Biochemist: The target is an F5/8 type C domain-containing protein from Agaricomycetes: MVNEGLVSLIDSGTILKVSSTLDKSTGKKHLVDGSQETCWTSQQGLPQFVQINFTEKTVLPKRISLTFQGGFVGTSCKVLAVSSTSNDPKNWQPFTAIYPENVNRQQTFDLSYDAETWEKGITSLKLVFEESSDFFGRITIYDLKLEGTVVQTE

The starting minibinder has 92 residues: NPPPKDPKLPPRRLARSPEDLYRFFLEGMRQMIAQGYTLAEAEELLRRTLARVEALYQAGVLTPEQYEARRAWYLRQFADFEAEYRRRHGDQ

Folding the sequences together gives this model.
Amino acid sequence: MVNEGLVSLIDSGTILKVSSTLDKSTGKKHLVDGSQETCWTSQQGLPQFVQINFTEKTVLPKRISLTFQGGFVGTSCKVLAVSSTSNDPKNWQPFTAIYPENVNRQQTFDLSYDAETWEKGITSLKLVFEESSDFFGRITIYDLKLEGTVVQTE
Amino acid sequence: NPPPKDPKLPPRRLARSPEDLYRFFLEGMRQMIAQGYTLAEAEELLRRTLARVEALYQAGVLTPEQYEARRAWYLRQFADFEAEYRRRHGDQ
Repeated sequence: MVNEGLVSLIDSGTILKVSSTLDKSTGKKHLVDGSQETCWTSQQGLPQFVQINFTEKTVLPKRISLTFQGGFVGTSCKVLAVSSTSNDPKNWQPFTAIYPENVNRQQTFDLSYDAETWEKGITSLKLVFEESSDFFGRITIYDLKLEGTVVQTE
Repeated sequence: NPPPKDPKLPPRRLARSPEDLYRFFLEGMRQMIAQGYTLAEAEELLRRTLARVEALYQAGVLTPEQYEARRAWYLRQFADFEAEYRRRHGDQ
């Protein structure tokens, strides 16, 4: 298995937004703090989302890893992106989709999308969870990792 | 009038077995009932959820095994909600 040229796309400049947060102890910062003791937990209802703004860079995401709490897994996830060529930062377009399993272990997805359509990279990514293993639509994520390449320079 | 306060589900430990997974679900269910979620609301939610699972199956996203597993899981959640709801509200 290879990770040629793949780097973490989430850094201190990355801005996260979420659809909802159950309480202050389960906020969005816990998605990327590297702790298996802390998590983001949404309120009830679907859809729920996690939005990632790459701020000062344009990227090509290739792989996403998610660690959910079993029973609160986003089991159907549309992945939307904003192209670097768009002049509208809210121009969300279908990028791909993933379908996590209802398990606790980290799950890694190689992101499959039309390379020609997205070759100039993206500035934002949005995970839209349309289903949850929780009947009430709650989602709990301990860790989110996003890897890919940075589209550099001119 | 149950307040949706800070006593959040403590999902700080990973489930190690199917029984742990189910226990976490039950804890969340009790919280929803304490917050005033009704049996009628749960019935409507079940109907909508099953329709979405059916749509995923018709779109080829789910295998027959995955479809039946998800459907069975949601039906079990509803049955347990109903049982807990009736236990808490008597025969209402």

Where do they meet?

Structural biologist: The target offers aromatic loop residues, including Phe72, Tyr99, Phe135 and Phe136, along with Glu131 and Tyr142 on strands. The binder meets them with three helices and a long N-terminal loop. Every structure and binding change here is computed, not measured.

Biochemist: Does swapping the binder's Pro7 to Phe, Arg12 to Pro and Phe24 to Ile improve binding, or is it a liability?

Structural biologist: It greatly improves predicted binding. The pose shifts, and Phe7's backbone gains a hydrogen bond to target Gln44. Position 12 trades a backbone bond to target Tyr142 for packing against Thr26 and Thr41. Ile24 settles against target Phe72, which the bulkier phenylalanine only grazed. The swaps share the credit, and this mutant becomes the template for further changes.

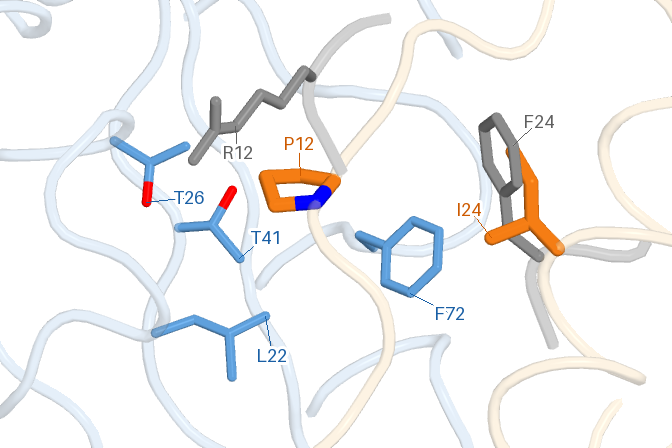
Arg12 to Pro and Phe24 to Ile near target Thr26, Thr41 and Phe72, with the old binder overlaid on the new pose (old side chains gray, new orange, target blue). Throughout, dashed lines are the polar contacts of just the one model drawn; only those that persist from model to model count as bonds in the text.

Biochemist: Do Lys14 to Leu's reverse, that is Leu14 to Lys, plus Met29 to Val and Tyr74 to Lys make the association less stable?

Structural biologist: No, it is predicted to become more stable, so this is the new template. Lys14 and Lys74 add salt bridges to target Glu37 and Glu131 respectively, while Val29 meets target Phe136 more closely than methionine did. Charge pairing and packing may both contribute.

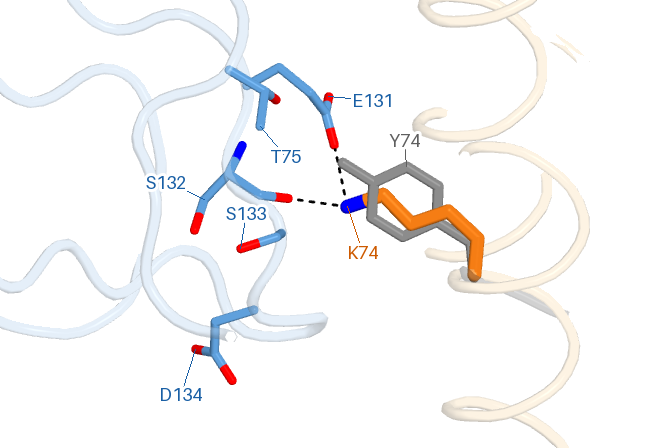
Tyr74 to Lys beside target Glu131 and Ser132.

Biochemist: Would Ala42 to Leu and Arg52 to Ser hurt how the binder sticks?

Structural biologist: Yes, they're predicted to hurt badly. In helix 2, Ser52 hydrogen-bonds to target Glu131 but cannot replace arginine's salt bridge. Leu42 reaches target Phe136 while binder Phe25 and Val29 lose it, suggesting crowding.

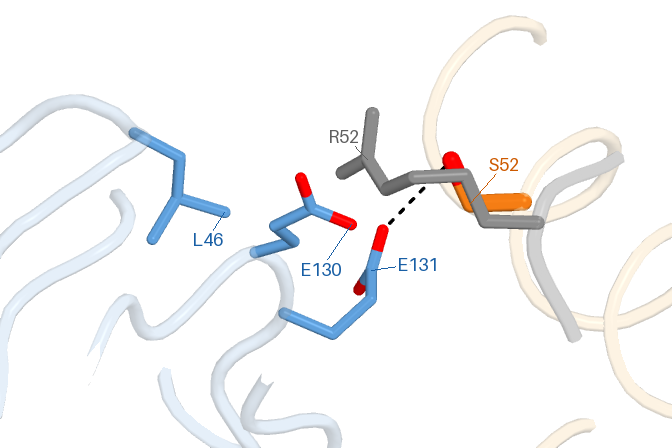
Arg52 to Ser beside target Glu130 and Glu131.

Biochemist: Briefly, how do Arg16 to Met, Thr49 to Tyr and Phe78 to Tyr change binding?

Structural biologist: They sharply erode predicted binding. The first two replace a salt bridge to target Glu37 and a hydrogen bond to target Glu131 with simple packing. Tyr78 loses target Phe135, perhaps because its hydroxyl suits that greasy patch poorly.

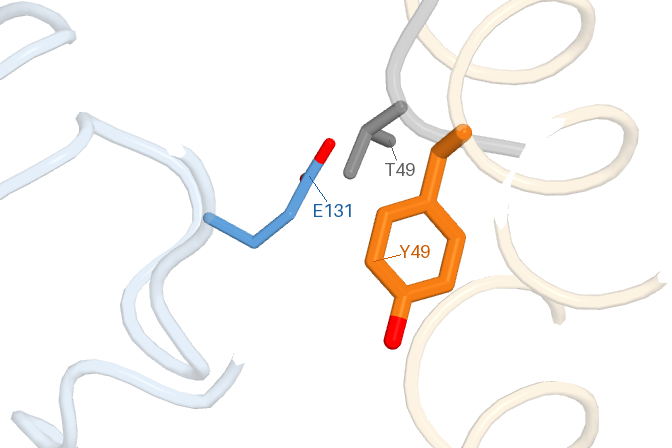
Thr49 to Tyr beside target Glu131.

Biochemist: Is binding gained or reduced with Arg70 to Glu and Gln77 to Glu?

Structural biologist: Greatly reduced, in the prediction. In helix 3, position 70 loses hydrogen bonds to the target backbone at Thr75 and Pro100. Glu77 loses one to target Ser133 and brings negative charge near target Asp134. Glutamate cannot donate such bonds, which probably matters.

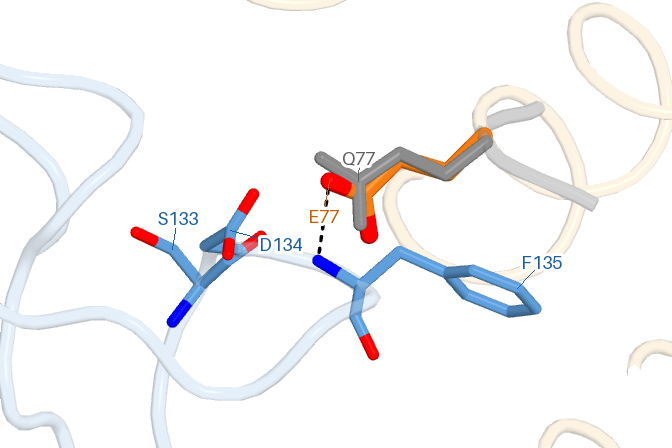
Gln77 to Glu beside target Ser133, Asp134 and Phe135.

Biochemist: Are Lys14 to Thr, Ala15 to Tyr and Arg70 to His an improvement or a liability?

Structural biologist: A large predicted liability. The binder's loop gives up its salt bridge to target Glu37 and position 15's backbone bond to target Gln69. His70 seems too short to reach the backbone that arginine held.

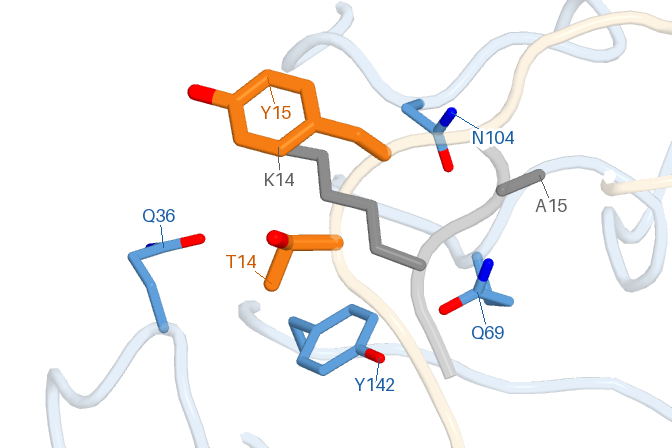
Lys14 to Thr and Ala15 to Tyr near target Gln69, Asn104 and Tyr142, with the old binder overlaid on the new pose.

Biochemist: Do Arg70 to Pro, Lys74 to Tyr and Phe81 to Asn destabilize the association?

Structural biologist: Yes, severely, by prediction. No reliable pose emerges, so the new contacts are unknown. Proline may disrupt helix 3, and the other swaps remove a charge paired with target Glu131 and a ring resting on target Phe136.

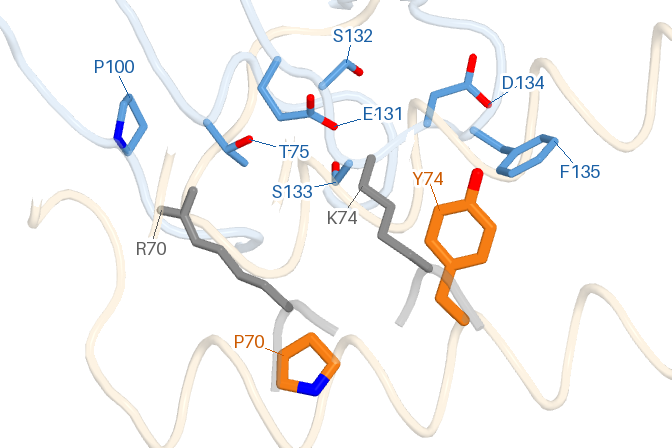
Lys74 to Tyr and Arg70 to Pro, overlaid on the template's pose near target Thr75, Pro100 and Glu131.

Biochemist: Would Lys14 to Leu, Ala15 to Arg and Lys74 to Tyr hurt?

Structural biologist: Yes, expected binding falls steeply. Arg15 hydrogen-bonds to target Gln36 and Asn104, and Tyr74 to target Glu131, but both lysine salt bridges disappear, along with several loop contacts. The new bonds apparently cannot compensate.

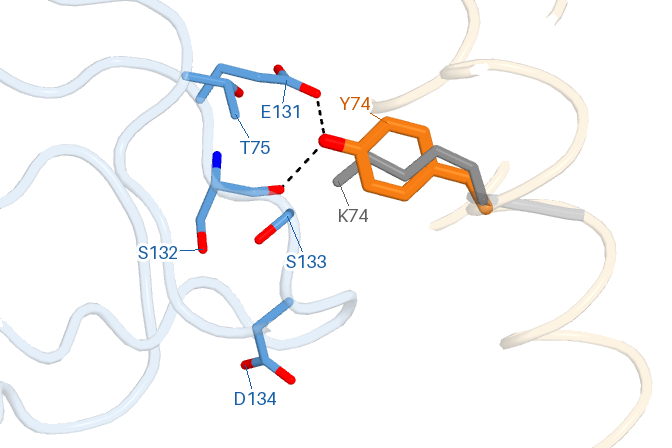
Lys74 to Tyr beside target Glu131, Ser132 and Ser133.

Biochemist: What do Ala15 to His, Met32 to Leu and Lys74 to Gln do?

Structural biologist: They erode predicted binding. His15 and Leu32 preserve their predecessors' contacts. Neutral Gln74 still bonds to the backbone of target Ser132 but loses the Glu131 salt bridge, a plausible cause, though some loop contacts also go.

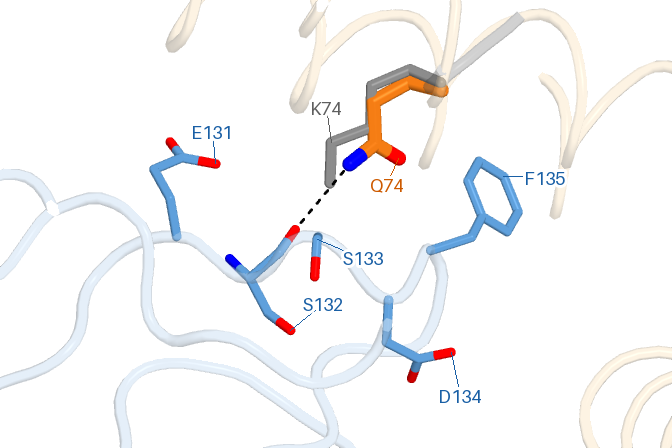
Lys74 to Gln beside target Glu131 and Ser132.

Biochemist: Is binding gained or reduced with Pro2 to Met, Lys5 to Thr and Gly28 to Ile?

Structural biologist: Neither; predicted binding is about unchanged, and the template stays. Met2 keeps touching target Gly45, Thr5 meets target Gln43, and Ile28 nestles against target Phe72, Phe136 and Arg138. Backbone bonds lost by binder Phe7 and Arg13 may offset that packing.

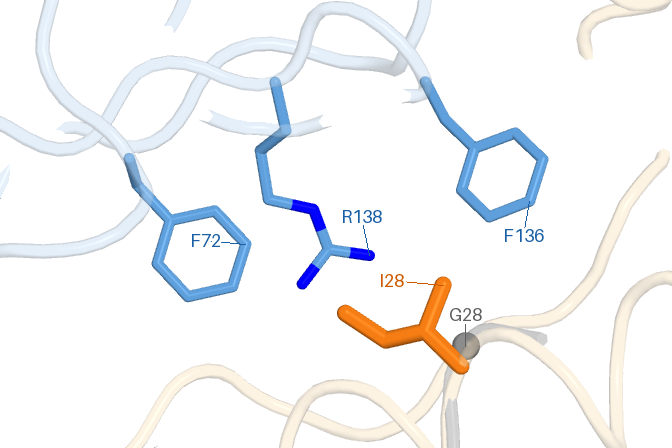
Gly28 to Ile among target Phe72, Phe136 and Arg138.

Biochemist: Do Ile24 to Val, Leu56 to Ala and Gln77 to His help, or are they a liability?

Structural biologist: They're a serious predicted liability. Val24 retains target Phe72, but little Ala56 no longer reaches target Tyr99. His77 still leans on target Phe135, without glutamine's bonds to the backbone there and at Ser133.

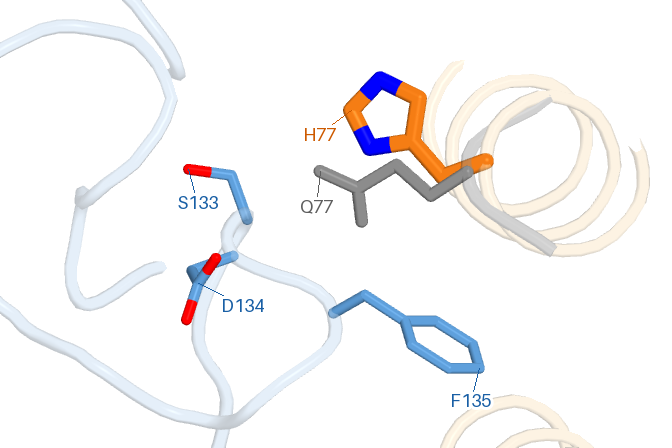
Gln77 to His beside target Ser133 and Phe135.

Biochemist: Do Gln66 to Lys and Trp73 to Gln make the complex less stable?

Structural biologist: Yes, the modelled complex is less stable. Lys66 turns a hydrogen bond with target Glu101 into a salt bridge, but Gln73 loses tryptophan's packing and backbone bond at target Ser133. Losing the ring may outweigh the new charge pair.

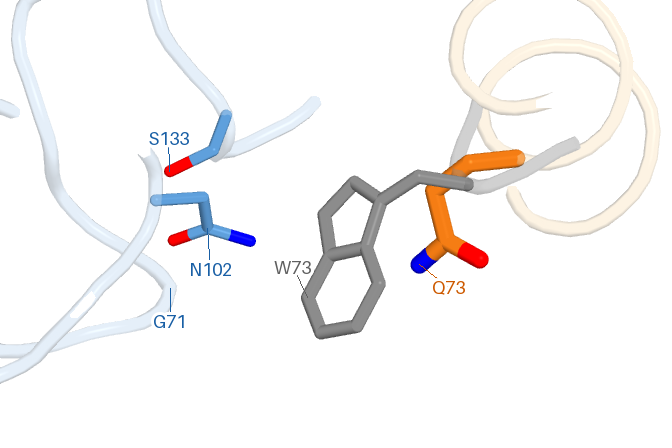
Trp73 to Gln near target Gly71, Asn102 and Ser133.

Biochemist: Would just Lys14 to Leu and Ala15 to Arg hurt?

Structural biologist: Yes, they're predicted to hurt greatly, even with Lys74 intact. Leu14 lies against target Cys39 and Tyr142, without lysine's bonds to Gln36 and Glu37. Position 15's backbone bond moves from target Gln69 to Tyr142, suggesting a repositioned loop.

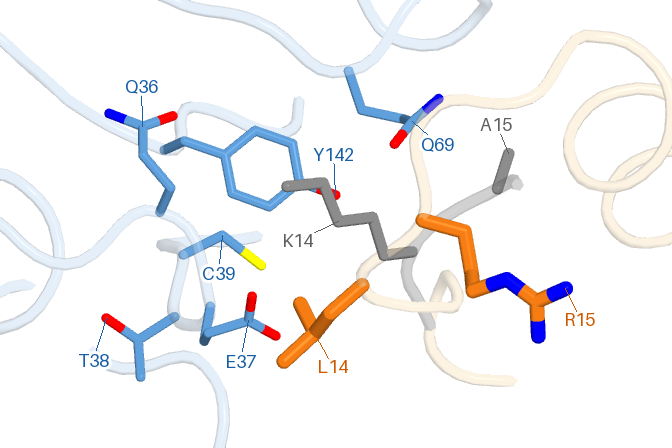
Lys14 to Leu and Ala15 to Arg near target Glu37, Cys39, Gln69 and Tyr142.

Biochemist: How do Ile24 to Thr, Trp73 to Lys and Lys74 to Ala affect binding?

Structural biologist: They erode it heavily in the prediction. Thr24 still touches target Phe72, and Lys73 keeps the bond to target Ser133, though not the packing. Ala74 has nothing to offer target Glu131 or Ser132, and several N-terminal contacts vanish too.

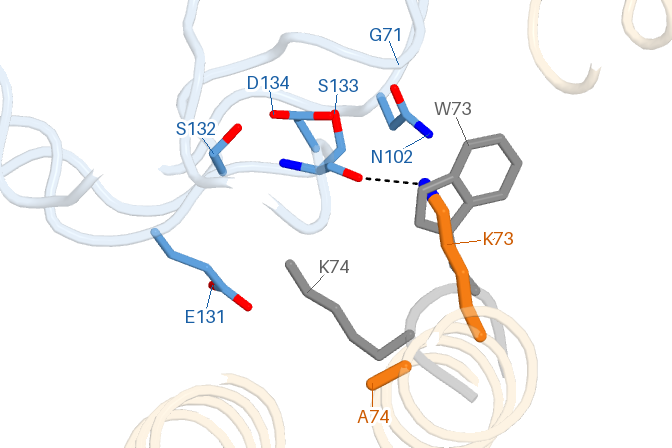
Trp73 to Lys and Lys74 to Ala near target Glu131, Ser132 and Ser133.

Biochemist: Is binding gained or reduced with Lys14 to Leu and Leu21 to Asn?

Structural biologist: Gained, by prediction, making this the template. Leu14 trades lysine's polar bonds for packing on target Glu37 and keeps Tyr142. In helix 1, Asn21 sheds some packing but hydrogen-bonds to target Asn104, while binder Arg16 gains bonds to target Gln36 and Asn104. Leu14 fared poorly alongside Arg15, so the accompanying swap seems decisive.

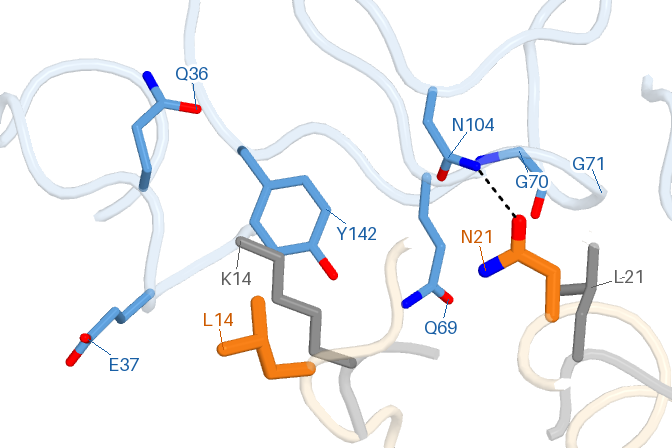
Lys14 to Leu and Leu21 to Asn near target Glu37, Gly70, Asn104 and Tyr142.

Biochemist: Are Phe7 to Ala, Phe25 to Val and Arg70 to Ile a benefit or a liability?

Structural biologist: A major predicted liability. Ala7 loses the backbone bond to target Gln44, and the smaller Val25 touches target Phe72 instead of Phe135 and Phe136. Nonpolar Ile70 cannot supply arginine's bond to target Thr75.

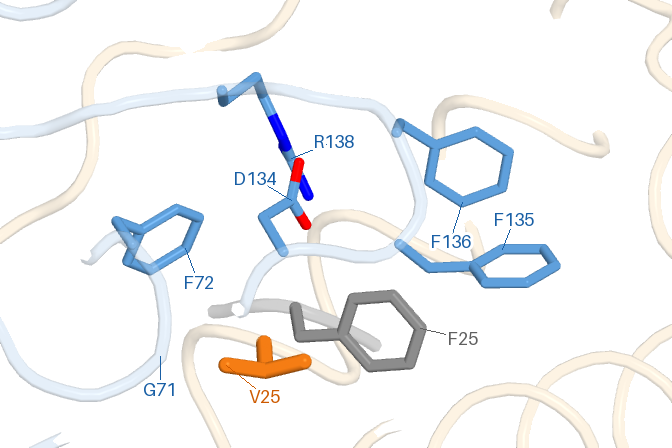
Phe25 to Val near target Phe72, Phe135 and Phe136.

Biochemist: Do Val29 to Ile and Gln66 to Met weaken the association?

Structural biologist: Yes, it is predicted to weaken. Ile29 contacts target Phe136 as valine did, while Met66 touches target Glu101 without glutamine's hydrogen bond. Other bonds appear elsewhere, so the contacts don't fully explain it.

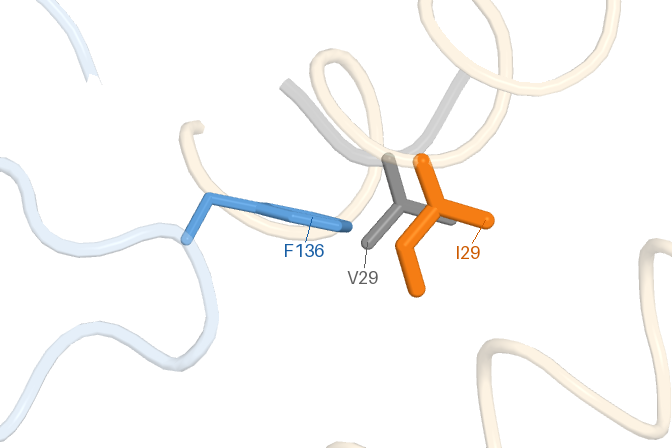
Val29 to Ile beside target Phe136.

Biochemist: Would Gly28 to Leu and Arg52 to Asn hurt the binder's hold?

Structural biologist: Yes, a large loss is predicted. Leu28 adds packing against target Phe136, but Asn52 reduces the salt bridge with target Glu131 to a hydrogen bond, and binder Phe7 and Arg16 lose bonds. As with serine at 52, the missing charge is a likely factor.

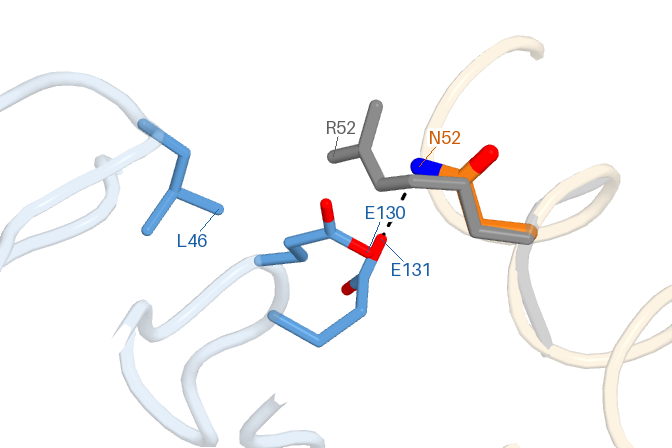
Arg52 to Asn beside target Glu130 and Glu131.

Biochemist: Which design ranks highest?

Structural biologist: The template carrying Phe7, Pro12, Asn21, Ile24, Val29 and Lys74, with position 14 back at leucine. Its interface is confidently modelled, and its predicted binding far exceeds the start's: NPPPKDFKLPPPRLARSPEDNYRIFLEGVRQMIAQGYTLAEAEELLRRTLARVEALYQAGVLTPEQYEARRAWKLRQFADFEAEYRRRHGDQ

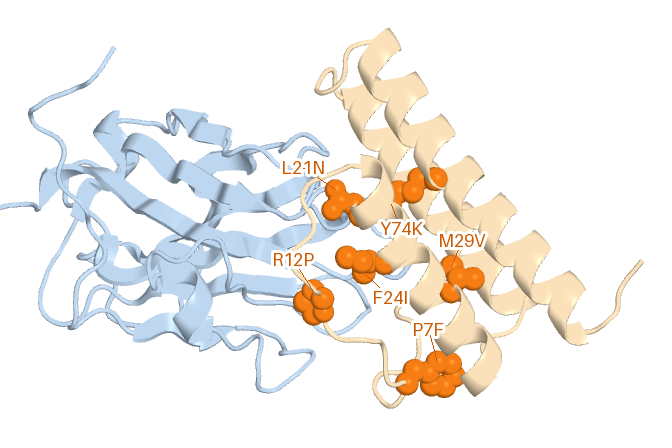
The final complex, with the target pale blue, the binder pale orange and side chains that differ from the start as orange spheres.

Biochemist: So what does this target want from a binder?

Structural biologist: The swaps came in groups, so individual roles are inferred. The predictions favor hydrophobic cover for target Phe135 and Phe136, including binder Phe25, Val29, Leu45, Phe78 and Phe81, with Ile24 on target Phe72 and Leu56 on target Tyr99. They favor positive charges at binder 52 and 74, facing target Glu131, and hydrogen-bond donors that reach the target's backbone: Arg70, Trp73 and Gln77. Polar Asn21 and Gln66 suit target Asn104 and Glu101, while a binder loop with Phe7 and Pro12 extends the interface.

They disfavor neutralizing binder 52 or 74, replacing those donors, placing an acid near target Asp134, and enlarging binder Ala15 or Ala42. Extra packing is no dependable substitute for these polar anchors.